User: A proline at the start of a short helix sits at the heart of this site, on a DUF3037 domain-containing protein from Parapedobacter. The binder is an antibody Fv.

Target: MNAKTYNHALLQYRHSQALGEVMNIGLIAYFPTHRQLAFLYPENLNRLRFAYNIIPEKTIRGYFSVFSKRVEEFNANPGLFPKGKIDESFQRFVENEFLPADSSALQFGQYCTSVLYTDDIEHIKAQLYNQYLSVFQH

Starting design: VH: EVQLVESGGGVVQPGGSLRLSCAVSGFTSKYVLMHWVRQAPGKGLDWVSLIFIKGGSTYYADSVKGRFTISRDSSKNSLYLQMNSLRTEDTALYYCAKTEVYYTGSKAEMEAIWGQGTMVTVSS VL: DIQMTQSPSSLSASVGDRVTITCRASQSIDDGLNWYQQKPGKAPKLLIYVADDLESGVPSRFSGSGSGTDFTLTISSLQPEDFATYYCQQTSKGPQTFGPGTKVDIK

This is the structural model for those sequences.
């Protein structure tokens, strides 16, 4: 019996190409079994502000808004999910529908496929938030 | 049960305007599309417009783009269709429809609910 | 806009017959297709979404198939309540499109 899986990737902020460092500031996930997307992001960006003197916060929050809107619209219309295309390459789907790979400051990266260990995807979203994003709470 | 009730239809001259309303009982899930679909007497279904309830994105059929505007007032649970520069070919019964996606158990399920329609007649 | 065609435009059939209705899109819509049933004087009723998923409460004699540009609605054994007009609808793009309909009449 083949295990069911889901896909996820991190939204990464690069303050400067010269620095070579990246901070994870969001997460996109796709659950094929449920035909559901999720975009997770922290309540505040204090960690970024403490790490860097000036950040493009309005621009970053604009992307959070656009990605959240896009996810909600995909979830409201299952016909928008070209199921075969998402199953073939989650990375290509994200690049085509959310953010192309040529963005210098923001990019999706660290694409993963994980086992769907529960049908309670709200639990999975909470665990992904805690693993990758909860550091922004402090 | 959720019901949709359209109003605002009537008789208008070419070039005139009308505003259709759709009363939507109750709030439902966050994954909702609202549509206007029309049907001329003795003809088939003709999709007019939709709005994504949470995202707010709107789409229009080419035949009405620039003349019709879909909008929603969440405080009144109402959907609107503002129709300007009306033409005789816009004569039809106008339906309000809701499609909604529920994520129950391990599968997505879809429901569709339609109103009874409001008649628009464009004639001189 | 994506254009949708249906075949046949009408048909006559007897109770118990197998009925097949086809729908074609002018470009690929993957599985973004719904089927609706409409009886005279009534609002349309959703039968099938995303090409092949049955709406809750729809009898299992209804089935959908296809992907890309060619789609089929099948009624395996026609019942008296199935005499109606059937529409396909593409939902793969923001602007959506209905087919012209197929009328199923009693023979």
């Amino acid at each position: 019996m083949n295990a069911k899986t889901y896909n996820h990737a991190l939204l990464q902020y690069r303050h400067s190409q010269a620095l070579g460092e990246v901070m994870n500031i969001g997460l996109i996930a796709y659950f094929p079994t449920h035909r559901q997307l999720a975009f997770l992001y922290p309540e505040n960006l204090n960690r970024l502000r403490f790490a860097y003197n000036i950040i493009p916060e309005k621009t970053i929050r604009g992307y959070f808004s656009v990605f959240s809107k896009r996810v909600e619209e995909f979830n409201a219309n299952p016909g928008l999910f070209p199921k075969g295309k998402i199953d073939e390459s989650f990375q290509r789907f994200v690049e085509n529908e959310f953010l192309p790979a040529d963005s210098s400051a923001l990019q999706f990266g660290q694409y993963c496929t994980s086992v769907l260990y529960t049908d309670d995807i709200e639990h999975i979203k909470a665990q992904l938030y805690n693993q990758y994003l909860s550091v922004f709470q402090h | 049960e959720v019901q949709l009730v359209e109003s605002g239809g009537g008789v208008v001259q070419p070039g005139g305007s009308l505003r259709l309303s759709c009363a939507v009982s109750g709030f439902t899930s966050k994954y909702v599309l609202m549509h206007w679909v029309r049907q001329a007497p003795g003809k088939g279904l003709d999709w007019v417009s939709l709005i994504f309830i949470k995202g707010g994105s709107t789409y229009y059929a080419d035949s009405v783009k620039g003349r019709f505007t879909i909008s929603r007032d969440s405080s009144k649970n109402s959907l609107y269709l503002q129709m300007n520069s009306l033409r005789t070919e816009d004569t039809a019964l106008y339906y309000c429809a809701k499609t909604e996606v529920y994520y129950t158990g391990s599968k997505a399920e879809m429901e569709a609910i339609w109103g009874q329609g409001t008649m628009v007649t464009v004639s001189s | 806009d994506i254009q949708m065609t249906q075949s046949p435009s009408s048909l006559s059939a007897s109770v118990g017959d197998r009925v097949t209705i086809t729908c074609r899109a002018s470009q690929s819509i993957d599985d973004g297709l719904n089927w609706y049933q409409q009886k005279p004087g009534k609002a349309p009723k959703l039968l099938i979404y995303v090409a092949d998923d049955l709406e809750s409460g729809v009898p299992s004699r209804f089935s959908g198939s296809g992907s890309g540009t060619d789609f089929t609605l099948t009624i395996s054994s026609l019942q008296p309540e199935d005499f109606a007009t059937y529409y396909c609808q593409q939902t793969s793009k923001g602007p959506q499109t209905f087919g012209p309909g197929t009328k199923v009449d009693i023979k």

How do they meet?

Reply: That proline, target P78, lies against VH V101, VH M110 and VL V50. VH Y31 and VH F52 cover the preceding helix, and VL D31 forms a salt bridge with target R35. Every structure and effect here is computed, not measured, by comparing predicted interfaces.

Numbering is sequential along each chain, and residues without VH or VL belong to the target. Each variant is made from, and compared with, the working design, the best so far.

User: Does VH Y31F+F52M make the binder bind better?

Reply: No, predicted binding drops sharply. VH Y31 in CDR-H1 rests on E72, N75 and A76, and VH F52 in CDR-H2 on E73, A76, N77 and L80. Without the former's hydroxyl and the latter's ring, no reliable pose emerges. Either loss could be responsible.

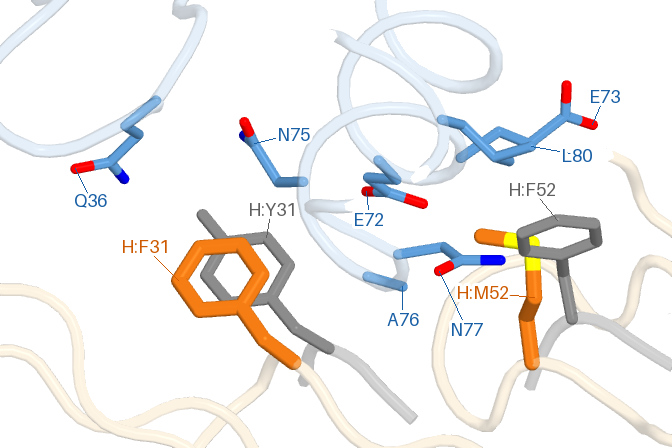
VH Y31F+F52M near E72, E73, A76 and N77, with old side chains gray, new ones orange and target residues blue. The close-ups each come from a single predicted structure, whose polar contacts are dashed; some don't hold up in repeat predictions, and the text doesn't count them.

User: True or false: with VH V101W, the binder no longer binds as well.

Reply: True, it is predicted to bind less well. In CDR-H3, tryptophan keeps P78 but trades A76 for R35. Nearby VH Y103 loses its hydrogen bond to the R35 backbone and bonds to D119, suggesting that the bulky ring displaces its neighbor.

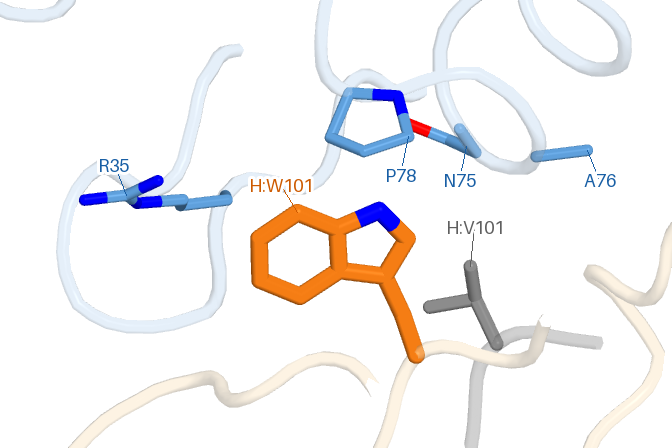
VH V101W beside R35, A76 and P78.

User: Is VL K93Y likely to be harmful?

Reply: Yes, likely very harmful. This CDR-L3 lysine only grazes L80, yet with tyrosine the complex cannot be modelled reliably. So faint a contact doesn't explain the drop.

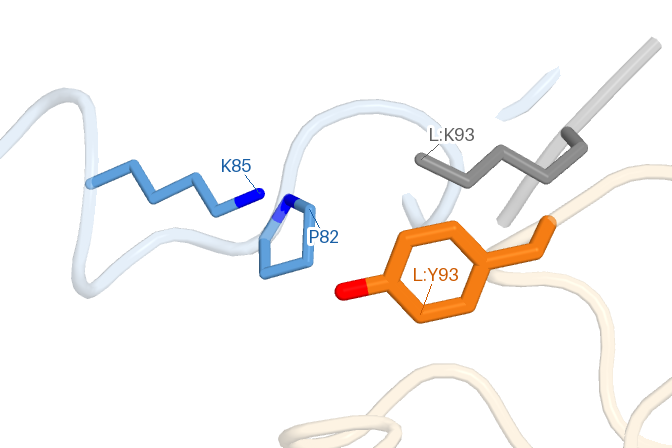
VL K93Y near P82 and K85.

User: Does VL D30L hurt binding?

Reply: Yes, it is predicted to hurt. Leucine in CDR-L1 keeps P82 and adds L80, while VH L33 loses N77. Despite the extra nonpolar contact, aspartate may better suit a spot near K83 and K85.

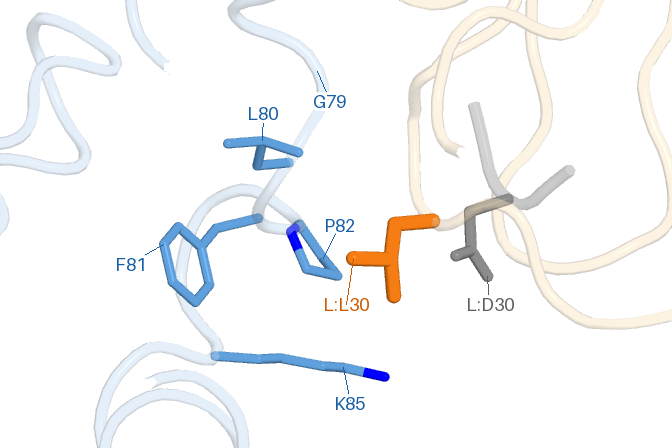
VL D30L beside L80, P82 and K85.

User: Does VL V50M make the binder less effective?

Reply: Yes, less effective in the prediction. Methionine in CDR-L2 touches R35 and P78 just as valine does, but VH V101 loses P78. The longer side chain may disturb the fit around the proline.

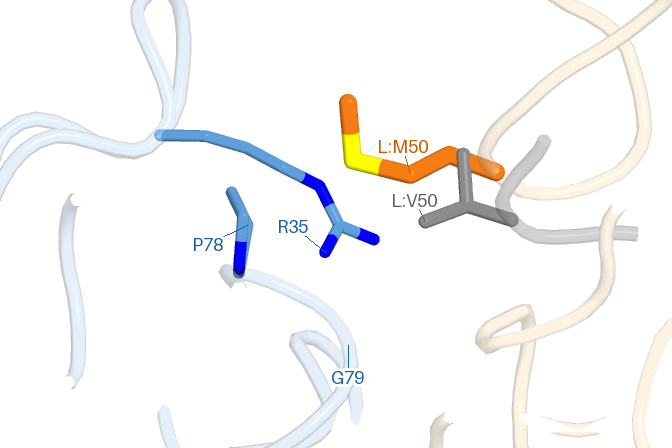
VL V50M beside R35 and P78.

User: What happens to binding in the VH L33A+G55N variant?

Reply: It likely falls a long way. Alanine in CDR-H1 gives up leucine's contact with N77. In CDR-H2, where glycine only brushes the target, asparagine hydrogen-bonds to E73 and the K69 backbone, while VH S57 loses its backbone bond to E73. Shortening the leucine may leave a gap, but neither substitution is tested alone.

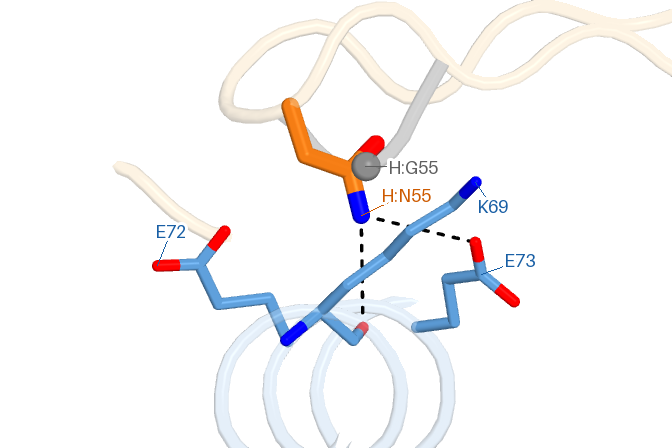
VH G55N beside K69, E72 and E73.

User: Does VH Y31L+K107T improve binding?

Reply: No, predicted binding is much weaker, with no dependable pose. Leucine removes the ring lying on E72, N75 and A76, and threonine replaces a CDR-H3 lysine that just skims T33 and H34. The ring seems the likelier loss.

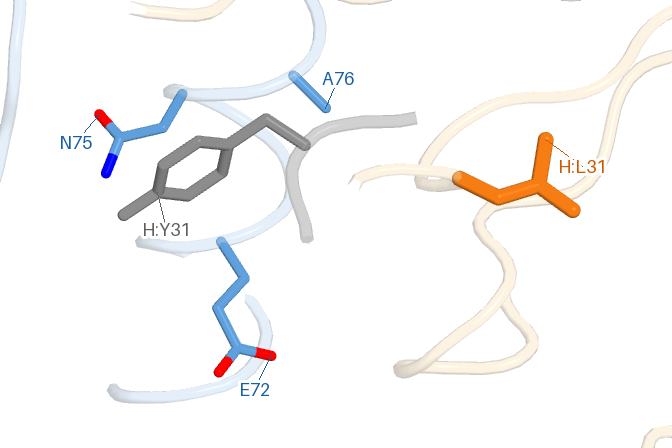
VH Y31L, overlaid on the earlier design's pose, near E72, N75 and A76.

User: True or false: VH Y31N+VL T91L binds less well than the working design.

Reply: True, far less well by prediction, and its placement is uncertain. Asparagine offers the helix less surface than tyrosine. VL T91 in CDR-L3 bonds to N77 through its backbone, which a larger leucine might shift. Their effects can't be separated.

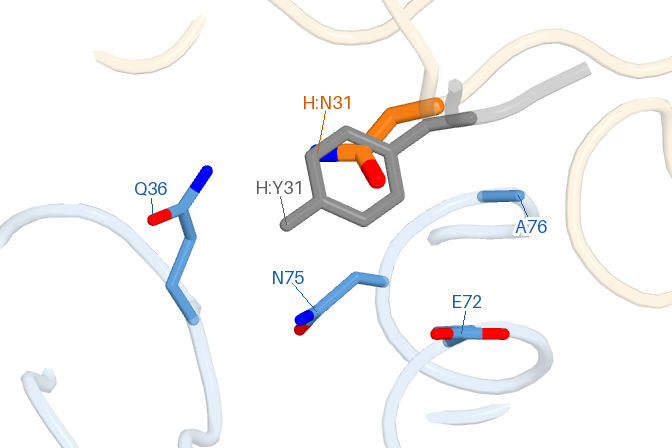
VH Y31N near E72, N75 and A76.

User: Is VH Y31V alone likely to do harm?

Reply: Yes, the predicted harm is large, and no trustworthy pose remains. This isolates the position: short, branched valine probably cannot span E72, N75 and A76 as tyrosine does.

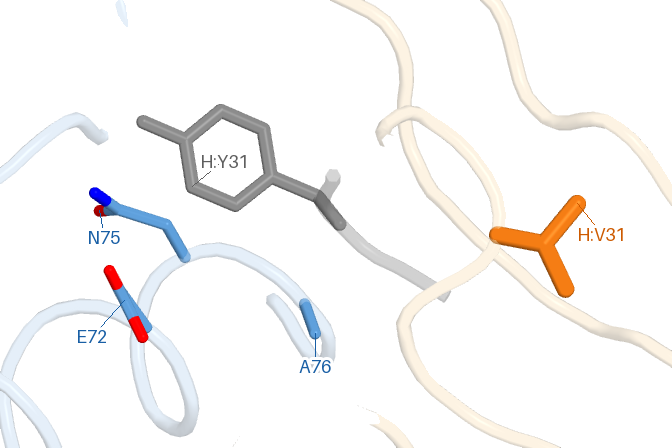
VH Y31V, overlaid on the earlier design's pose, near E72, N75 and A76.

User: Does VH Y31E+S106N hurt binding?

Reply: Yes, badly, in the prediction, which settles on no clear pose. Glutamate removes the ring and could repel E72. VH S106 in CDR-H3 only grazes T33, H34 and D119, and its share is unknown.

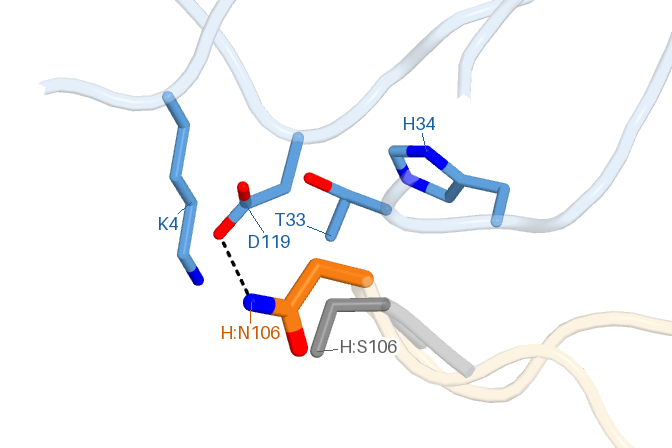
VH S106N near T33, H34 and D119.

User: Does VH Y31R+K107M render the binder less effective?

Reply: Yes, it is predicted to be less effective. Arginine keeps N75 and A76 but loses E72, despite their opposite charges. Its length may partly stand in for the ring. Methionine, like lysine, skims T33 and H34, while VH Y103 loses close contact with H34 and R35.

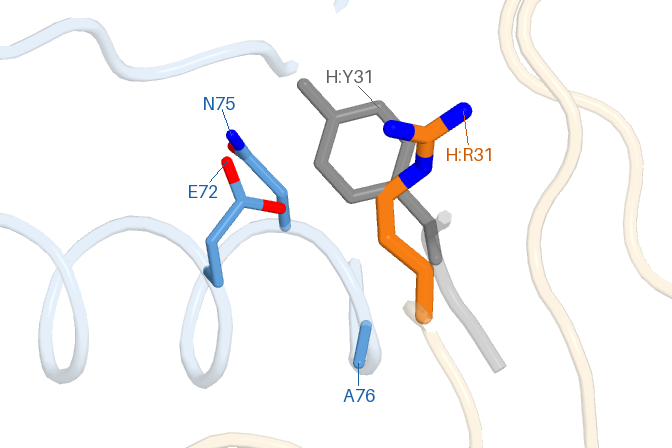
VH Y31R beside E72, N75 and A76.

User: What happens with VH G55T+G105L?

Reply: Binding likely goes up, and this becomes the working design. Both glycines hardly reach the target. Threonine now rests against K69 and E73 and hydrogen-bonds to E73. Leucine in CDR-H3 meets D120, and its backbone bonds to H34.

Filling these edges plausibly outweighs losing the VH L33 contact with N77 and the VH S57 backbone bond to E73. Neither substitution earns sole credit, especially as asparagine at VH 55 also bonds to E73 in a losing pair.

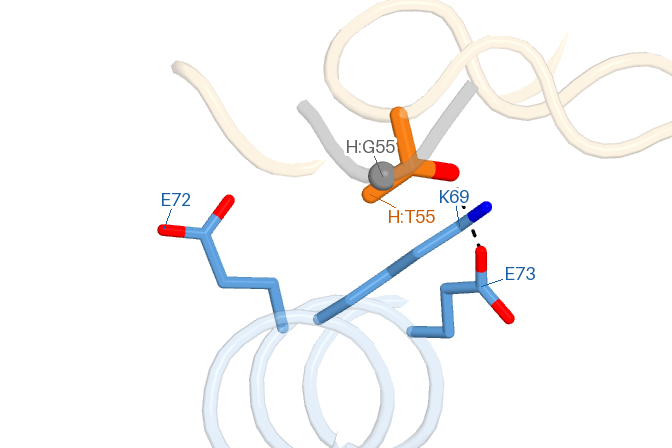
VH G55T beside K69, E72 and E73.

User: Does VH K107Q+VL D31N make binding better?

Reply: No, predicted binding is worse. Glutamine stays as peripheral as lysine. Neutral asparagine in CDR-L1 loses the R35 salt bridge and a backbone bond with G79, moving to F81 and K83. VL D53 picks up R35, but VL D30 loses L80 and P82. The missing negative charge is a plausible, unisolated cause.

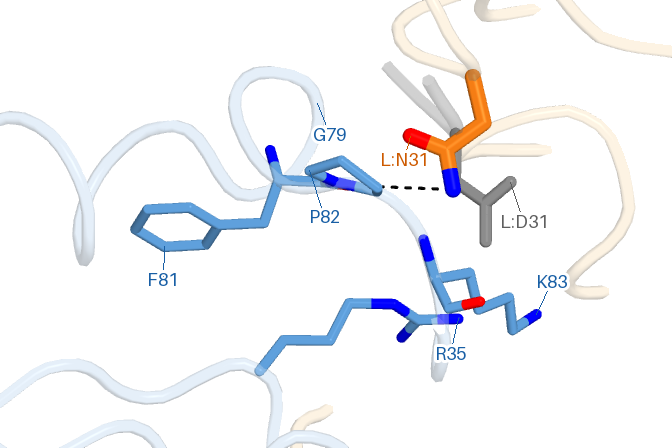
VL D31N near R35, G79, F81 and K83.

User: True or false: with VH A108M, the binder falls behind the working design.

Reply: False, it is predicted to bind far better, and becomes the working design. Alanine in CDR-H3 touches only P78, while methionine also reaches R35. Its flexible, nonpolar side chain probably fills space between the proline ring and the arginine's stem. VH Y103 and VL D31 lose some contact with R35, but VH L33 and VH F52 regain N77.

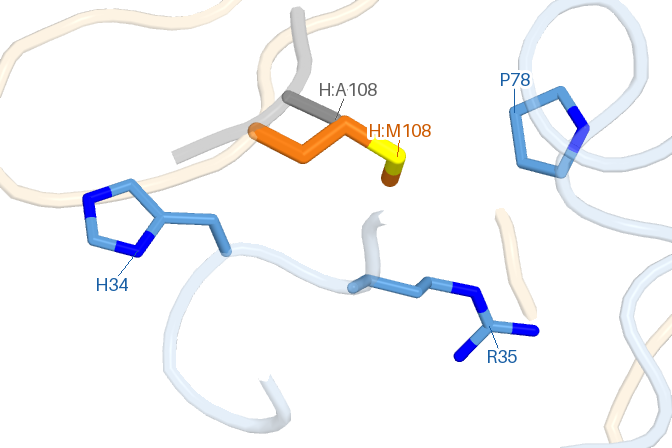
VH A108M beside H34, R35 and P78.

User: Is VH L33Y likely to be harmful?

Reply: Yes, likely very harmful. Leucine fits against A76 and N77, whereas tyrosine yields no reliable pose. Its rigid ring may be too large for this spot.

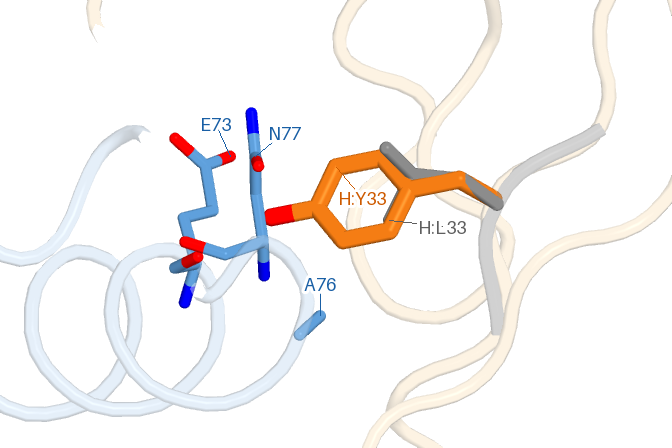
VH L33Y, overlaid on the earlier design's pose, near E73, A76 and N77.

User: Which design comes out best, and what does this target want?

Reply: The best carries VH G55T+G105L+A108M. It has a confidently modelled interface and is predicted to bind far better than the start.

Final design: VH: EVQLVESGGGVVQPGGSLRLSCAVSGFTSKYVLMHWVRQAPGKGLDWVSLIFIKTGSTYYADSVKGRFTISRDSSKNSLYLQMNSLRTEDTALYYCAKTEVYYTLSKMEMEAIWGQGTMVTVSS VL: DIQMTQSPSSLSASVGDRVTITCRASQSIDDGLNWYQQKPGKAPKLLIYVADDLESGVPSRFSGSGSGTDFTLTISSLQPEDFATYYCQQTSKGPQTFGPGTKVDIK

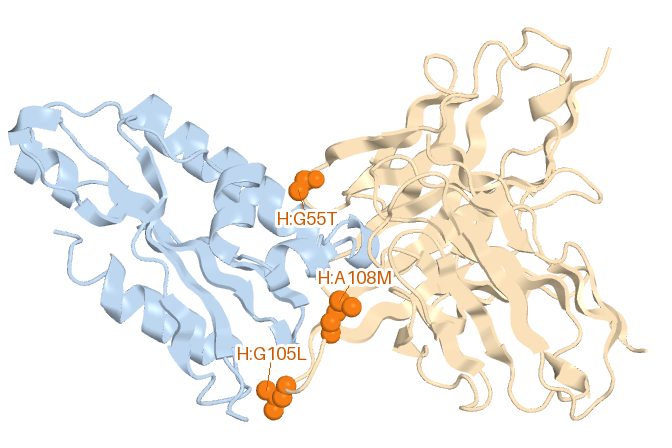
The final complex, with the target pale blue, the binder pale orange and the changed side chains as orange spheres.

The predictions favor a snug nonpolar cup around P78: methionine at VH 108, also reaching R35, valines at VH 101 and VL 50, and the untested VH M110. Along E72 to N77, they favor tyrosine at VH 31 and medium-sized leucine at VH 33, with VH F52 retained, though it is only changed in a pair.

At the edges, they favor threonine at VH 55 by E73 together with leucine at VH 105 by H34 and D120. They also favor keeping VL D30 near K83 and, less certainly, VL D31 paired with R35.

They disfavor replacing VH Y31, enlarging VH L33 or either valine, and putting tyrosine at VL 93. Extra contacts alone do not ensure better predicted binding, since a larger side chain may cost its neighbors their fit.